# Shaping a nanobody against YunG

The nanobody covers a surface of YunG, a protein from Pseudomonadota, that runs from a short strand through a helical turn into a long loop, with another helix alongside. This surface mixes charged and nonpolar side chains.

Target sequence: MTQEAQTPAVSKTFATPIELYRALLRVWSGDTSSPTHAWSATNPAQNHCSVTALIVHDCFGGEILTTRTSGGTHFYNLIDGKRWDLTISQFAEPIPFDDTRSSREEAFADTSREKYEMLKSRLVRLC

Starting nanobody: QVQLVESGGGMVQPGGSLRLSCAASGFTFSDYSMSWVRRAPGKGPEWVSTIHSPLDVTYYADSVKGRFTISRDNAKNTLYLQMNSLKPEDTALYYCARRNLRSGRVLDYDHWGQGTQVTVSS

The predicted pose of the binder on its target:
Amino acid sequence: MTQEAQTPAVSKTFATPIELYRALLRVWSGDTSSPTHAWSATNPAQNHCSVTALIVHDCFGGEILTTRTSGGTHFYNLIDGKRWDLTISQFAEPIPFDDTRSSREEAFADTSREKYEMLKSRLVRLC
Amino acid sequence: QVQLVESGGGMVQPGGSLRLSCAASGFTFSDYSMSWVRRAPGKGPEWVSTIHSPLDVTYYADSVKGRFTISRDNAKNTLYLQMNSLKPEDTALYYCARRNLRSGRVLDYDHWGQGTQVTVSS
Repeated sequence: MTQEAQTPAVSKTFATPIELYRALLRVWSGDTSSPTHAWSATNPAQNHCSVTALIVHDCFGGEILTTRTSGGTHFYNLIDGKRWDLTISQFAEPIPFDDTRSSREEAFADTSREKYEMLKSRLVRLC
Repeated sequence: QVQLVESGGGMVQPGGSLRLSCAASGFTFSDYSMSWVRRAPGKGPEWVSTIHSPLDVTYYADSVKGRFTISRDNAKNTLYLQMNSLKPEDTALYYCARRNLRSGRVLDYDHWGQGTQVTVSS
């Protein structure tokens, strides 16, 4: 079983985090949010921070970071020393960034492998 | 050296509009989230609005939502605040402020302009 090494076509698709963000805006849905269906088309990034951080990490490497918000743990990325939060638009007010180191395991615990694979599949089909 | 220079302030009647500008120099403007902060007579600083870099997501204080619009032009290194439906309570010195990249604290700024005065009175 070698599923991990053989599937990540998404890692070669996007040249910049902004390009990935534009694609994510088109594929985020209630099926991929955590919790499932805790989502609205008027807030496309809503409840997608962990699954999005995993995909950003696939595409660009770096670190997965967390901060505490009133809604719980929020996941984002550090790429080449720069903070990238592709789901920042989900928040109605500015949030603090604690820049606490996290992991893929911690991010997967906040979402599911099924949601992650579904979102990756959608991104590949856009290309 | 980092410089932030505000302009566009003035006197206006209630219900009027003003557009503030902030010319930035001495740093890579597009890398920084930017804010407007105001200081009314005899009061401490009040956060007005933020535009986050690099996705240009915008946030507003409740007192200005629906009336004010923050924007930026990265090619011109300029931050803007469009202020509509102005009220006497909007009278303040308005500062352009650069968010501290090295700090994760909410509303932590490492550079400020000198401010531009907005006065709303009949």

All structures and outcomes here come from comparing computed models, not from measurement. Numbering is sequential along each chain, without an antibody scheme. Every substitution is in the binder, and each mutant is compared with the parent sequence, the best design so far.

## 1. P54I/Y59G

In CDR2, Pro54 rests on target Trp84, while Tyr59 hydrogen-bonds to the target's Ile88 backbone and covers Ala92, Glu93 and Pro94. What does P54I/Y59G do?

Prediction: Computed binding goes down sharply, and no reliable pose emerges. Losing the tyrosine's broad contact is a plausible cause, though the two substitutions cannot be separated.

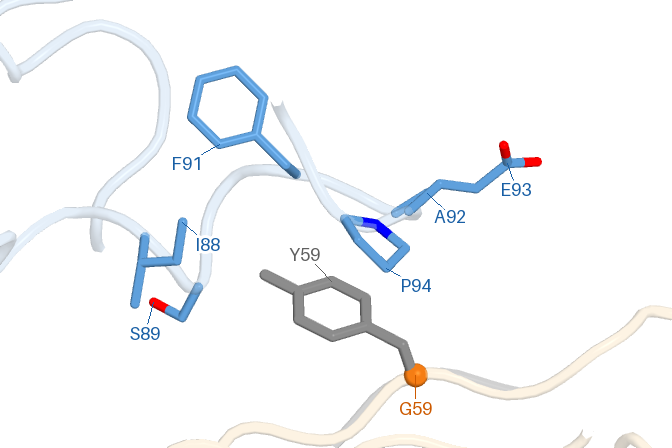
Y59G laid onto the parent's pose, with the old side chain gray, the new residue orange and target residues, including Ile88 and Pro94, blue. Throughout, dashed lines are the polar contacts of just the one model drawn; the discussion ignores those that don't recur across predictions.

## 2. G104Y

Gly104 in CDR3 forms a backbone-to-backbone hydrogen bond with target Phe97. How does G104Y fare?

Prediction: The mutant is predicted to bind more weakly. Tyr104 lies against target Asp98, and binder Leu101 gains a backbone hydrogen bond to target Arg83, apparently too little to replace the Phe97 bond.

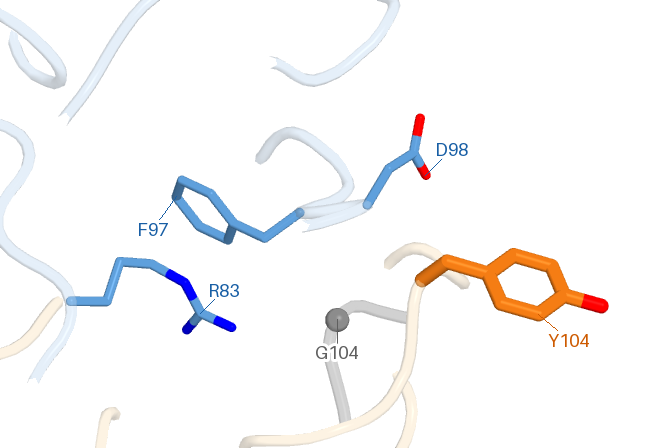
G104Y with target Arg83, Phe97 and Asp98.

## 3. L55M/S103Y

Leu55 in CDR2 sits against target Tyr21 and Leu86; Ser103 in CDR3 only grazes target Arg83. What follows from L55M/S103Y?

Prediction: Predicted affinity falls steeply, and the binder's placement is uncertain. Flexible methionine or bulky tyrosine could be responsible.

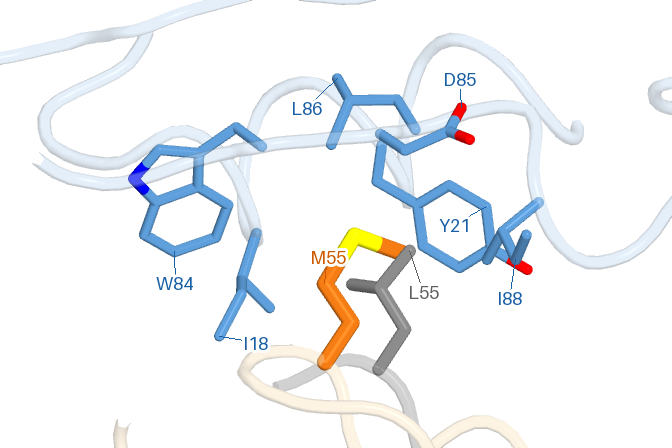
L55M with target residues including Tyr21, Leu86 and Ile88.

## 4. V57L

Val57 in CDR2 contacts Ile88 and Ser89 in the target's helical turn. What happens with V57L?

Prediction: The modelled interaction gets much weaker, with no dependable pose. Leucine is also nonpolar, so its extra length or different branching may be at fault.

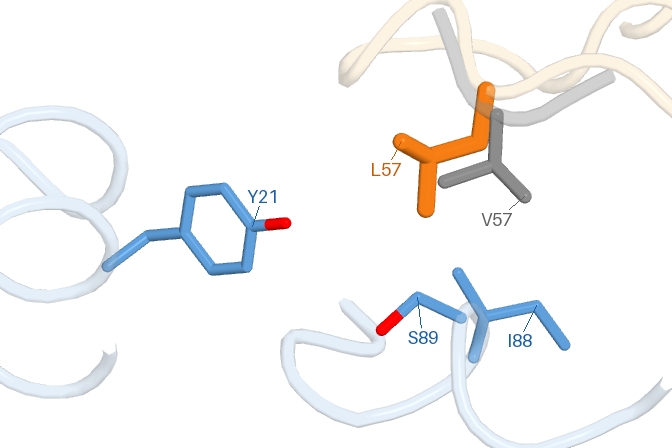
V57L with target Tyr21, Ile88 and Ser89.

## 5. D31Y

Asp31 in CDR1 makes a salt bridge with target Lys82. How does D31Y compare?

Prediction: It comes out behind in the prediction. The pose is unresolved, but removing the lysine's charge partner is a likely cost.

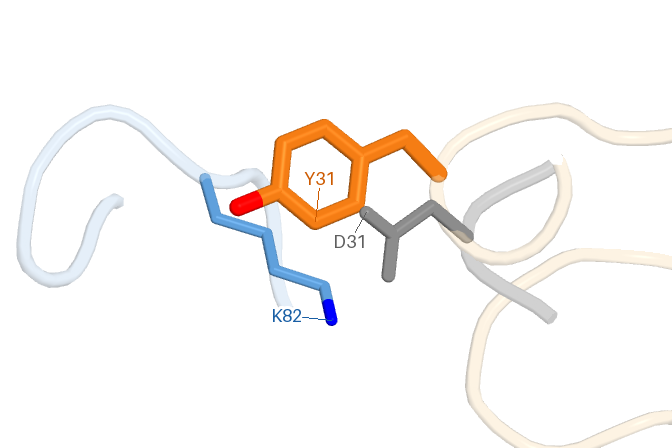
D31Y with target Lys82.

## 6. G104W

Binder Gly104 still bonds to the backbone of target Phe97. What is the effect of G104W?

Prediction: Computed binding goes far down, leaving no trustworthy pose. The large indole ring may be hard to fit beside the target loop.

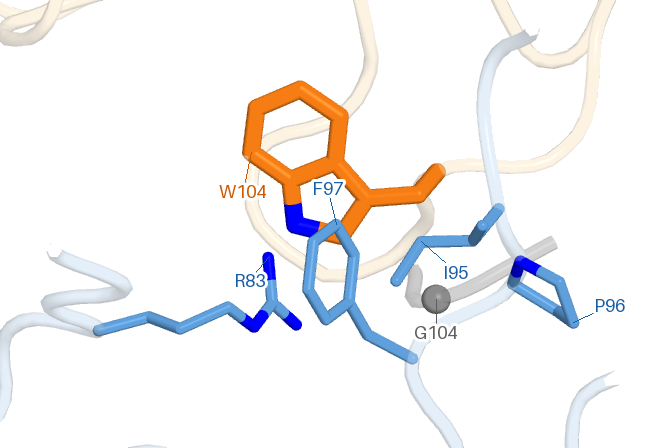
G104W laid onto the parent's pose, with target Arg83, Ile95, Pro96 and Phe97.

## 7. L101E/V106R

In CDR3, Leu101 brushes target Arg83, and Val106 lies on target Ile95 and Pro96. What does L101E/V106R bring?

Prediction: Predicted affinity rises, and both substitutions enter the parent sequence. Glu101 forms a salt bridge with target Arg83 and a backbone bond with target Phe97, Arg106 pairs with target Glu93, and binder Arg102 bonds to the target's Asp98 backbone. Together, the new charge pairs seem to outweigh three lost binder contacts: Asp31 with target Lys82, framework Trp47 with target Pro94, and Gly104 with target Phe97.

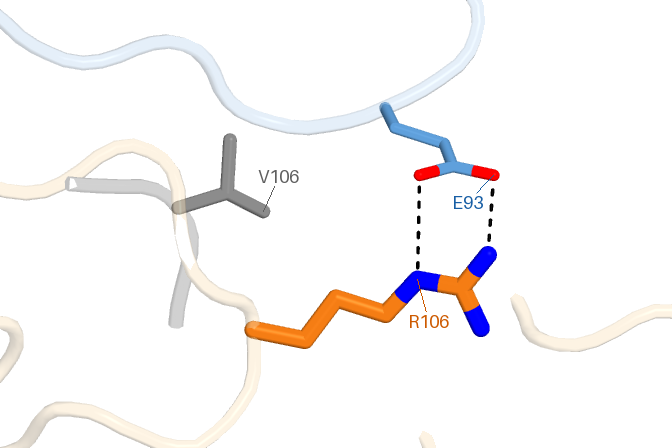
V106R with target Glu93, the old binder laid onto the new pose.

## 8. P54V/G104L

Binder Pro54 now touches target Lys82 and Trp84, while Gly104 skims target Pro94 to Pro96. Where does P54V/G104L land?

Prediction: It lands far behind in the prediction. Val54 keeps target Trp84, and Leu104 meets target Asp98. The binder's Asp31 and Trp47 contacts return, and its Arg99 bonds to the target's Ile95 backbone, so the contacts do not explain the drop.

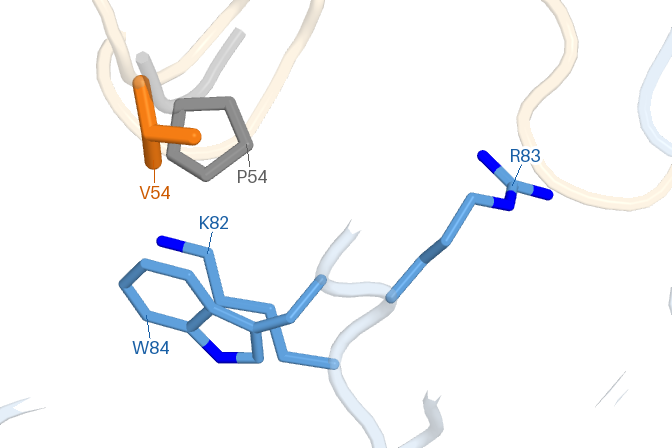
P54V with target Lys82, Arg83 and Trp84.

## 9. L55N

Binder Leu55 nestles among target Tyr21, Trp84 and Leu86. What does L55N do?

Prediction: This mutant is predicted to bind much more weakly and cannot be placed reliably. A small polar amide probably suits this nonpolar patch too poorly to hold the parent's pose.

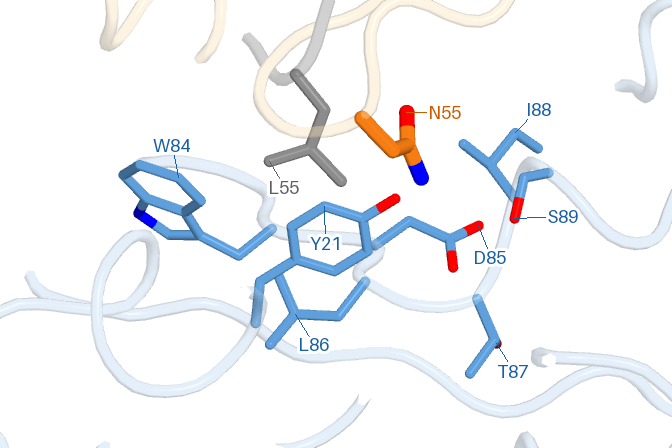
L55N with target residues including Tyr21, Trp84 and Leu86.

## 10. R99L

Arg99 in CDR3 leans on target Pro94. How does R99L fare?

Prediction: The modelled interaction gets stronger, and R99L is carried forward. Leu99 makes no lasting target contact, so the benefit is probably indirect. Binder Asp31, Trp47 and Arg106 pick up target Lys82, Pro94 and Ile95 respectively, while binder Glu101 and Arg102 lose their bonds to the target loop's backbone.

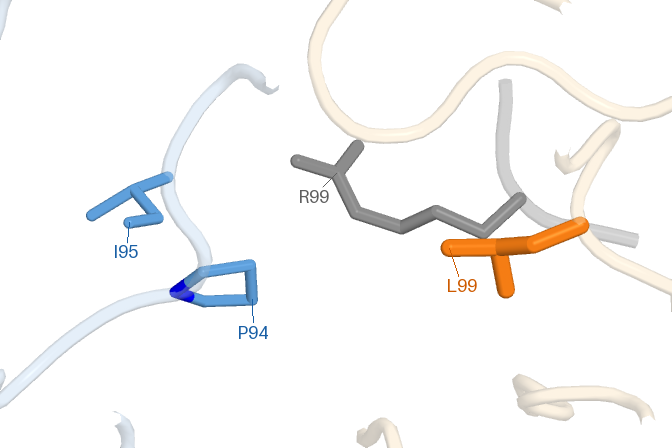
R99L with target Pro94 and Ile95.

## 11. V57N/E101A

Binder Val57 contacts target Ile88 and Ser89; Glu101 holds target Arg83 by a salt bridge and a backbone hydrogen bond. What happens with V57N/E101A?

Prediction: Predicted affinity falls a long way, and the pose is uncertain. Losing a nonpolar contact, a charge pair or both could account for it.

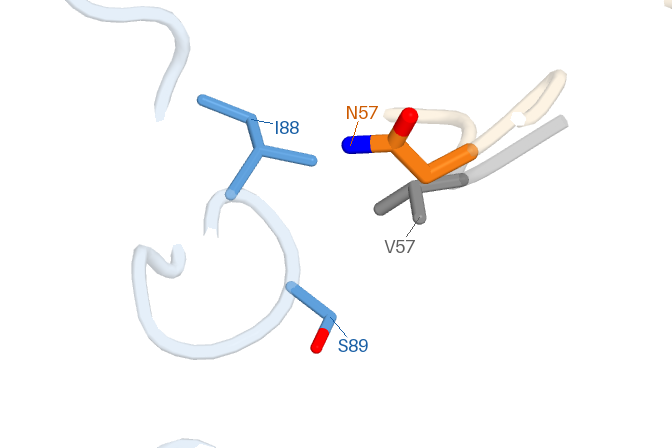
V57N with target Ile88 and Ser89.

## 12. P54L/V57T

Binder Pro54 sits on target Trp84, and Val57 on target Ile88 and Ser89. How does P54L/V57T compare?

Prediction: Computed binding goes down markedly. Leu54 touches target Lys82 and Trp84, while Thr57 keeps only target Ser89. Trading a methyl for a hydroxyl may cost the Ile88 contact, though losing proline could also matter.

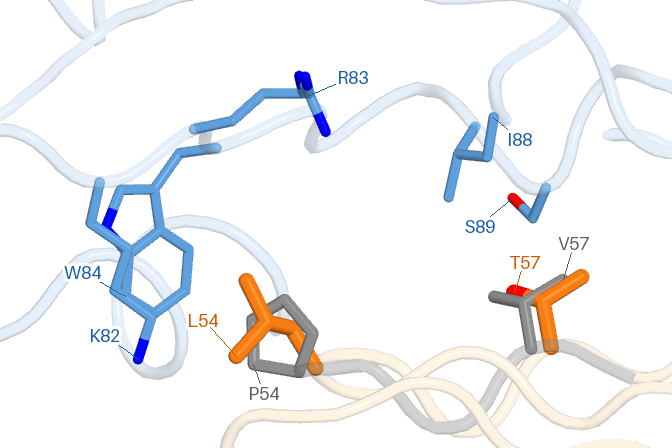
P54L/V57T with target residues including Lys82, Trp84, Ile88 and Ser89.

## 13. L107H

Leu107 in CDR3 rests against target Pro94. What follows from L107H?

Prediction: The modelled interaction gets weaker. His107 keeps Pro94 and hydrogen-bonds to target Glu93, and binder Trp47, Thr50 and Glu101 gain contacts. However, binder Arg106 leaves target Pro94 and Ile95, which may outweigh those gains.

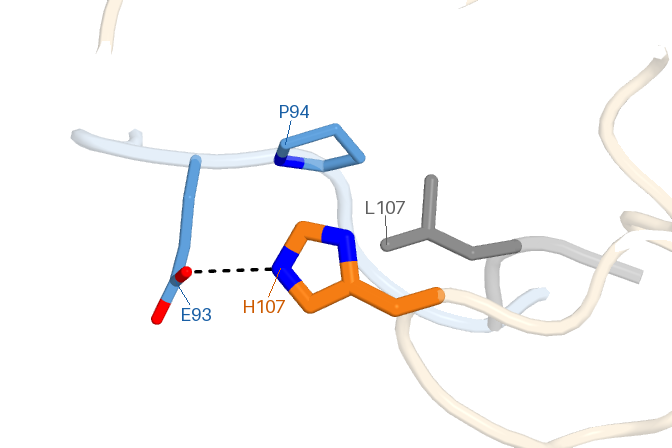
L107H with target Glu93 and Pro94.

## 14. L55D

Binder Leu55 lies against target Tyr21 and Leu86. What is the effect of L55D?

Prediction: Computed binding is about unchanged, and the parent sequence stays. Asp55 has no persistent target contact and the binder adopts a different pose, so this is no evidence that the nonpolar patch accepts a charge.

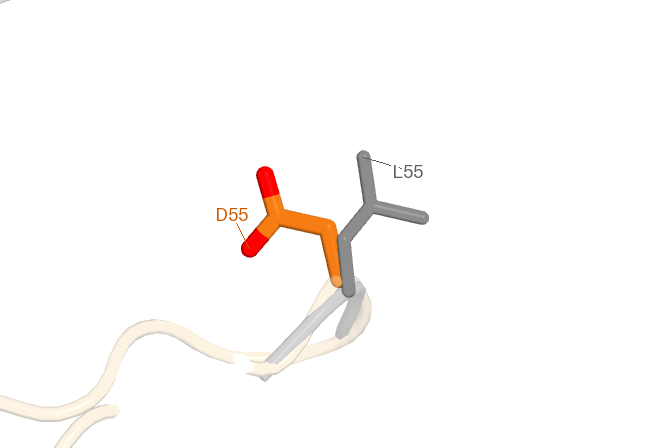
L55D, the old binder laid onto the new pose, with no target residue near enough to draw.

## 15. E101Y

Binder Glu101 engages target Arg83 through both charge and backbone. What does E101Y do?

Prediction: Predicted affinity falls. Tyr101 keeps the backbone bond and adds a hydrogen bond to the target's Gly81 backbone, but the salt bridge is gone, suggesting that the negative charge matters.

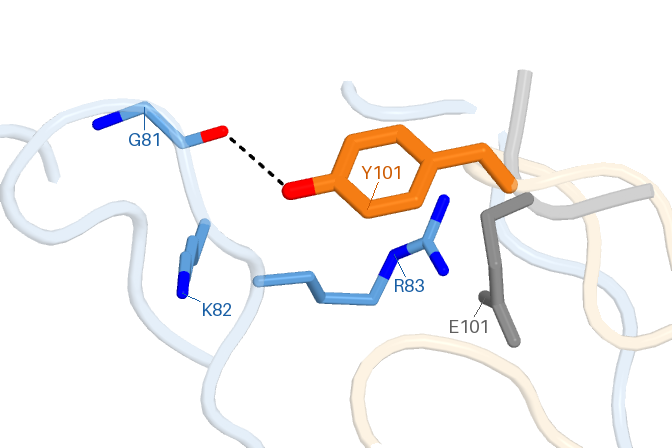
E101Y with target Gly81, Lys82 and Arg83.

## 16. H52F/P54L

In CDR2, His52 touches target Ile88 and Phe97, and Pro54 touches target Trp84. How does H52F/P54L fare?

Prediction: It is predicted to bind far more weakly. Phe52 contacts target Pro94 and Phe97, Leu54 contacts target Lys82 and Trp84, and binder Glu101 loses its salt bridge. Either substitution might shift the binder enough to break that pair.

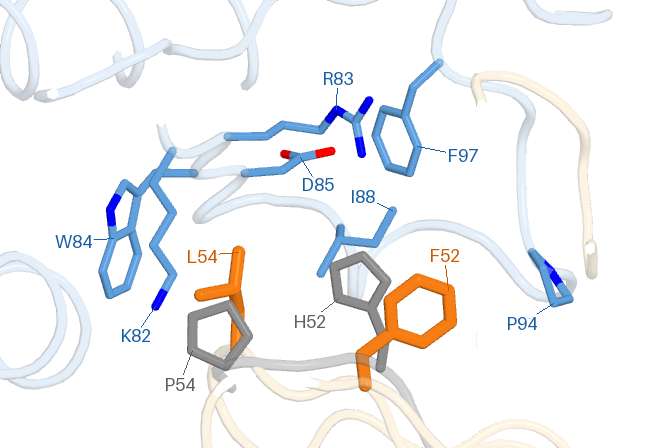
H52F/P54L with target residues including Lys82, Trp84, Pro94 and Phe97.

## 17. G104H

In the current parent sequence, Gly104 shares a backbone hydrogen bond with target Phe97. What happens with G104H?

Prediction: Computed binding goes up, and the substitution is kept. His104 hydrogen-bonds to the backbone of target Phe97 and Asp98 and lies against Asp98 and Asp99. Its compact polar ring probably suits this acidic stretch, where tyrosine and leucine only made packing contact.

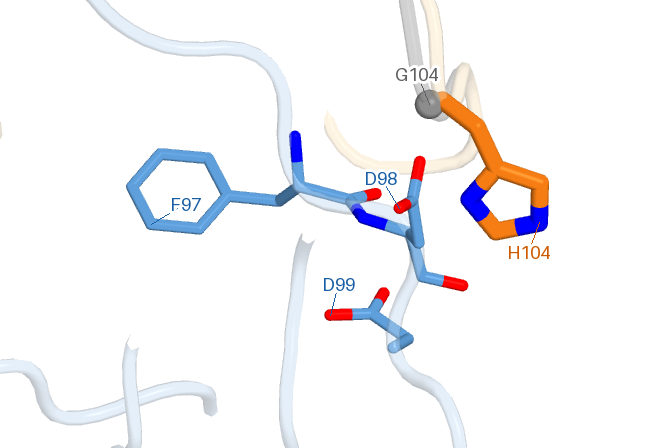
G104H with target Phe97, Asp98 and Asp99.

## What YunG wants from a binder

The best design carries R99L/L101E/G104H/V106R. It has a confidently modelled interface and is predicted to bind far more tightly than the starting nanobody.

Final sequence: QVQLVESGGGMVQPGGSLRLSCAASGFTFSDYSMSWVRRAPGKGPEWVSTIHSPLDVTYYADSVKGRFTISRDNAKNTLYLQMNSLKPEDTALYYCARLNERSHRRLDYDHWGQGTQVTVSS

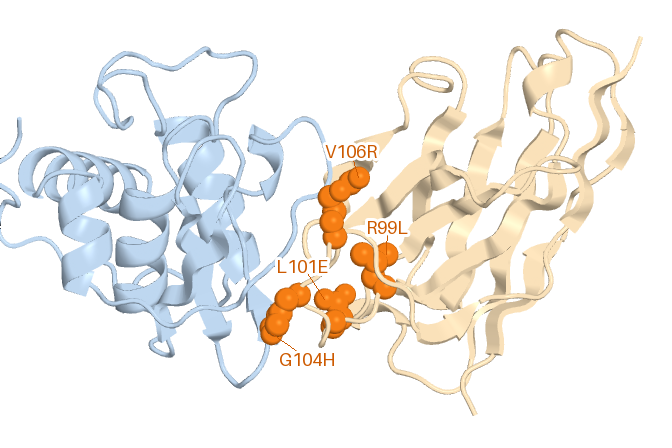
The final complex, with the target pale blue, the binder pale orange and side chains that differ from the start as orange spheres.

The predictions favor leaving CDR2 intact: His52 on target Phe97, Pro54 on target Trp84, nonpolar Leu55 on target Tyr21 and Leu86, compact Val57 on target Ile88, and Tyr59 along the target loop. The evidence for positions 52, 54 and 59 comes only from paired substitutions.

Around this core, they favor acidic side chains at binder positions 31 and 101, facing target Lys82 and Arg83. In CDR3 they also favor histidine at 104, leucine over arginine at 99, and leucine at 107, which joins Trp47 on target Pro94. Binder Arg106 ends up along target Pro94 to Pro96, though its own contribution is never isolated.

The changes to avoid are removing either acid, lengthening Val57, making Leu55 polar if this pose is to be kept, placing histidine at 107, and putting tyrosine or tryptophan at 104.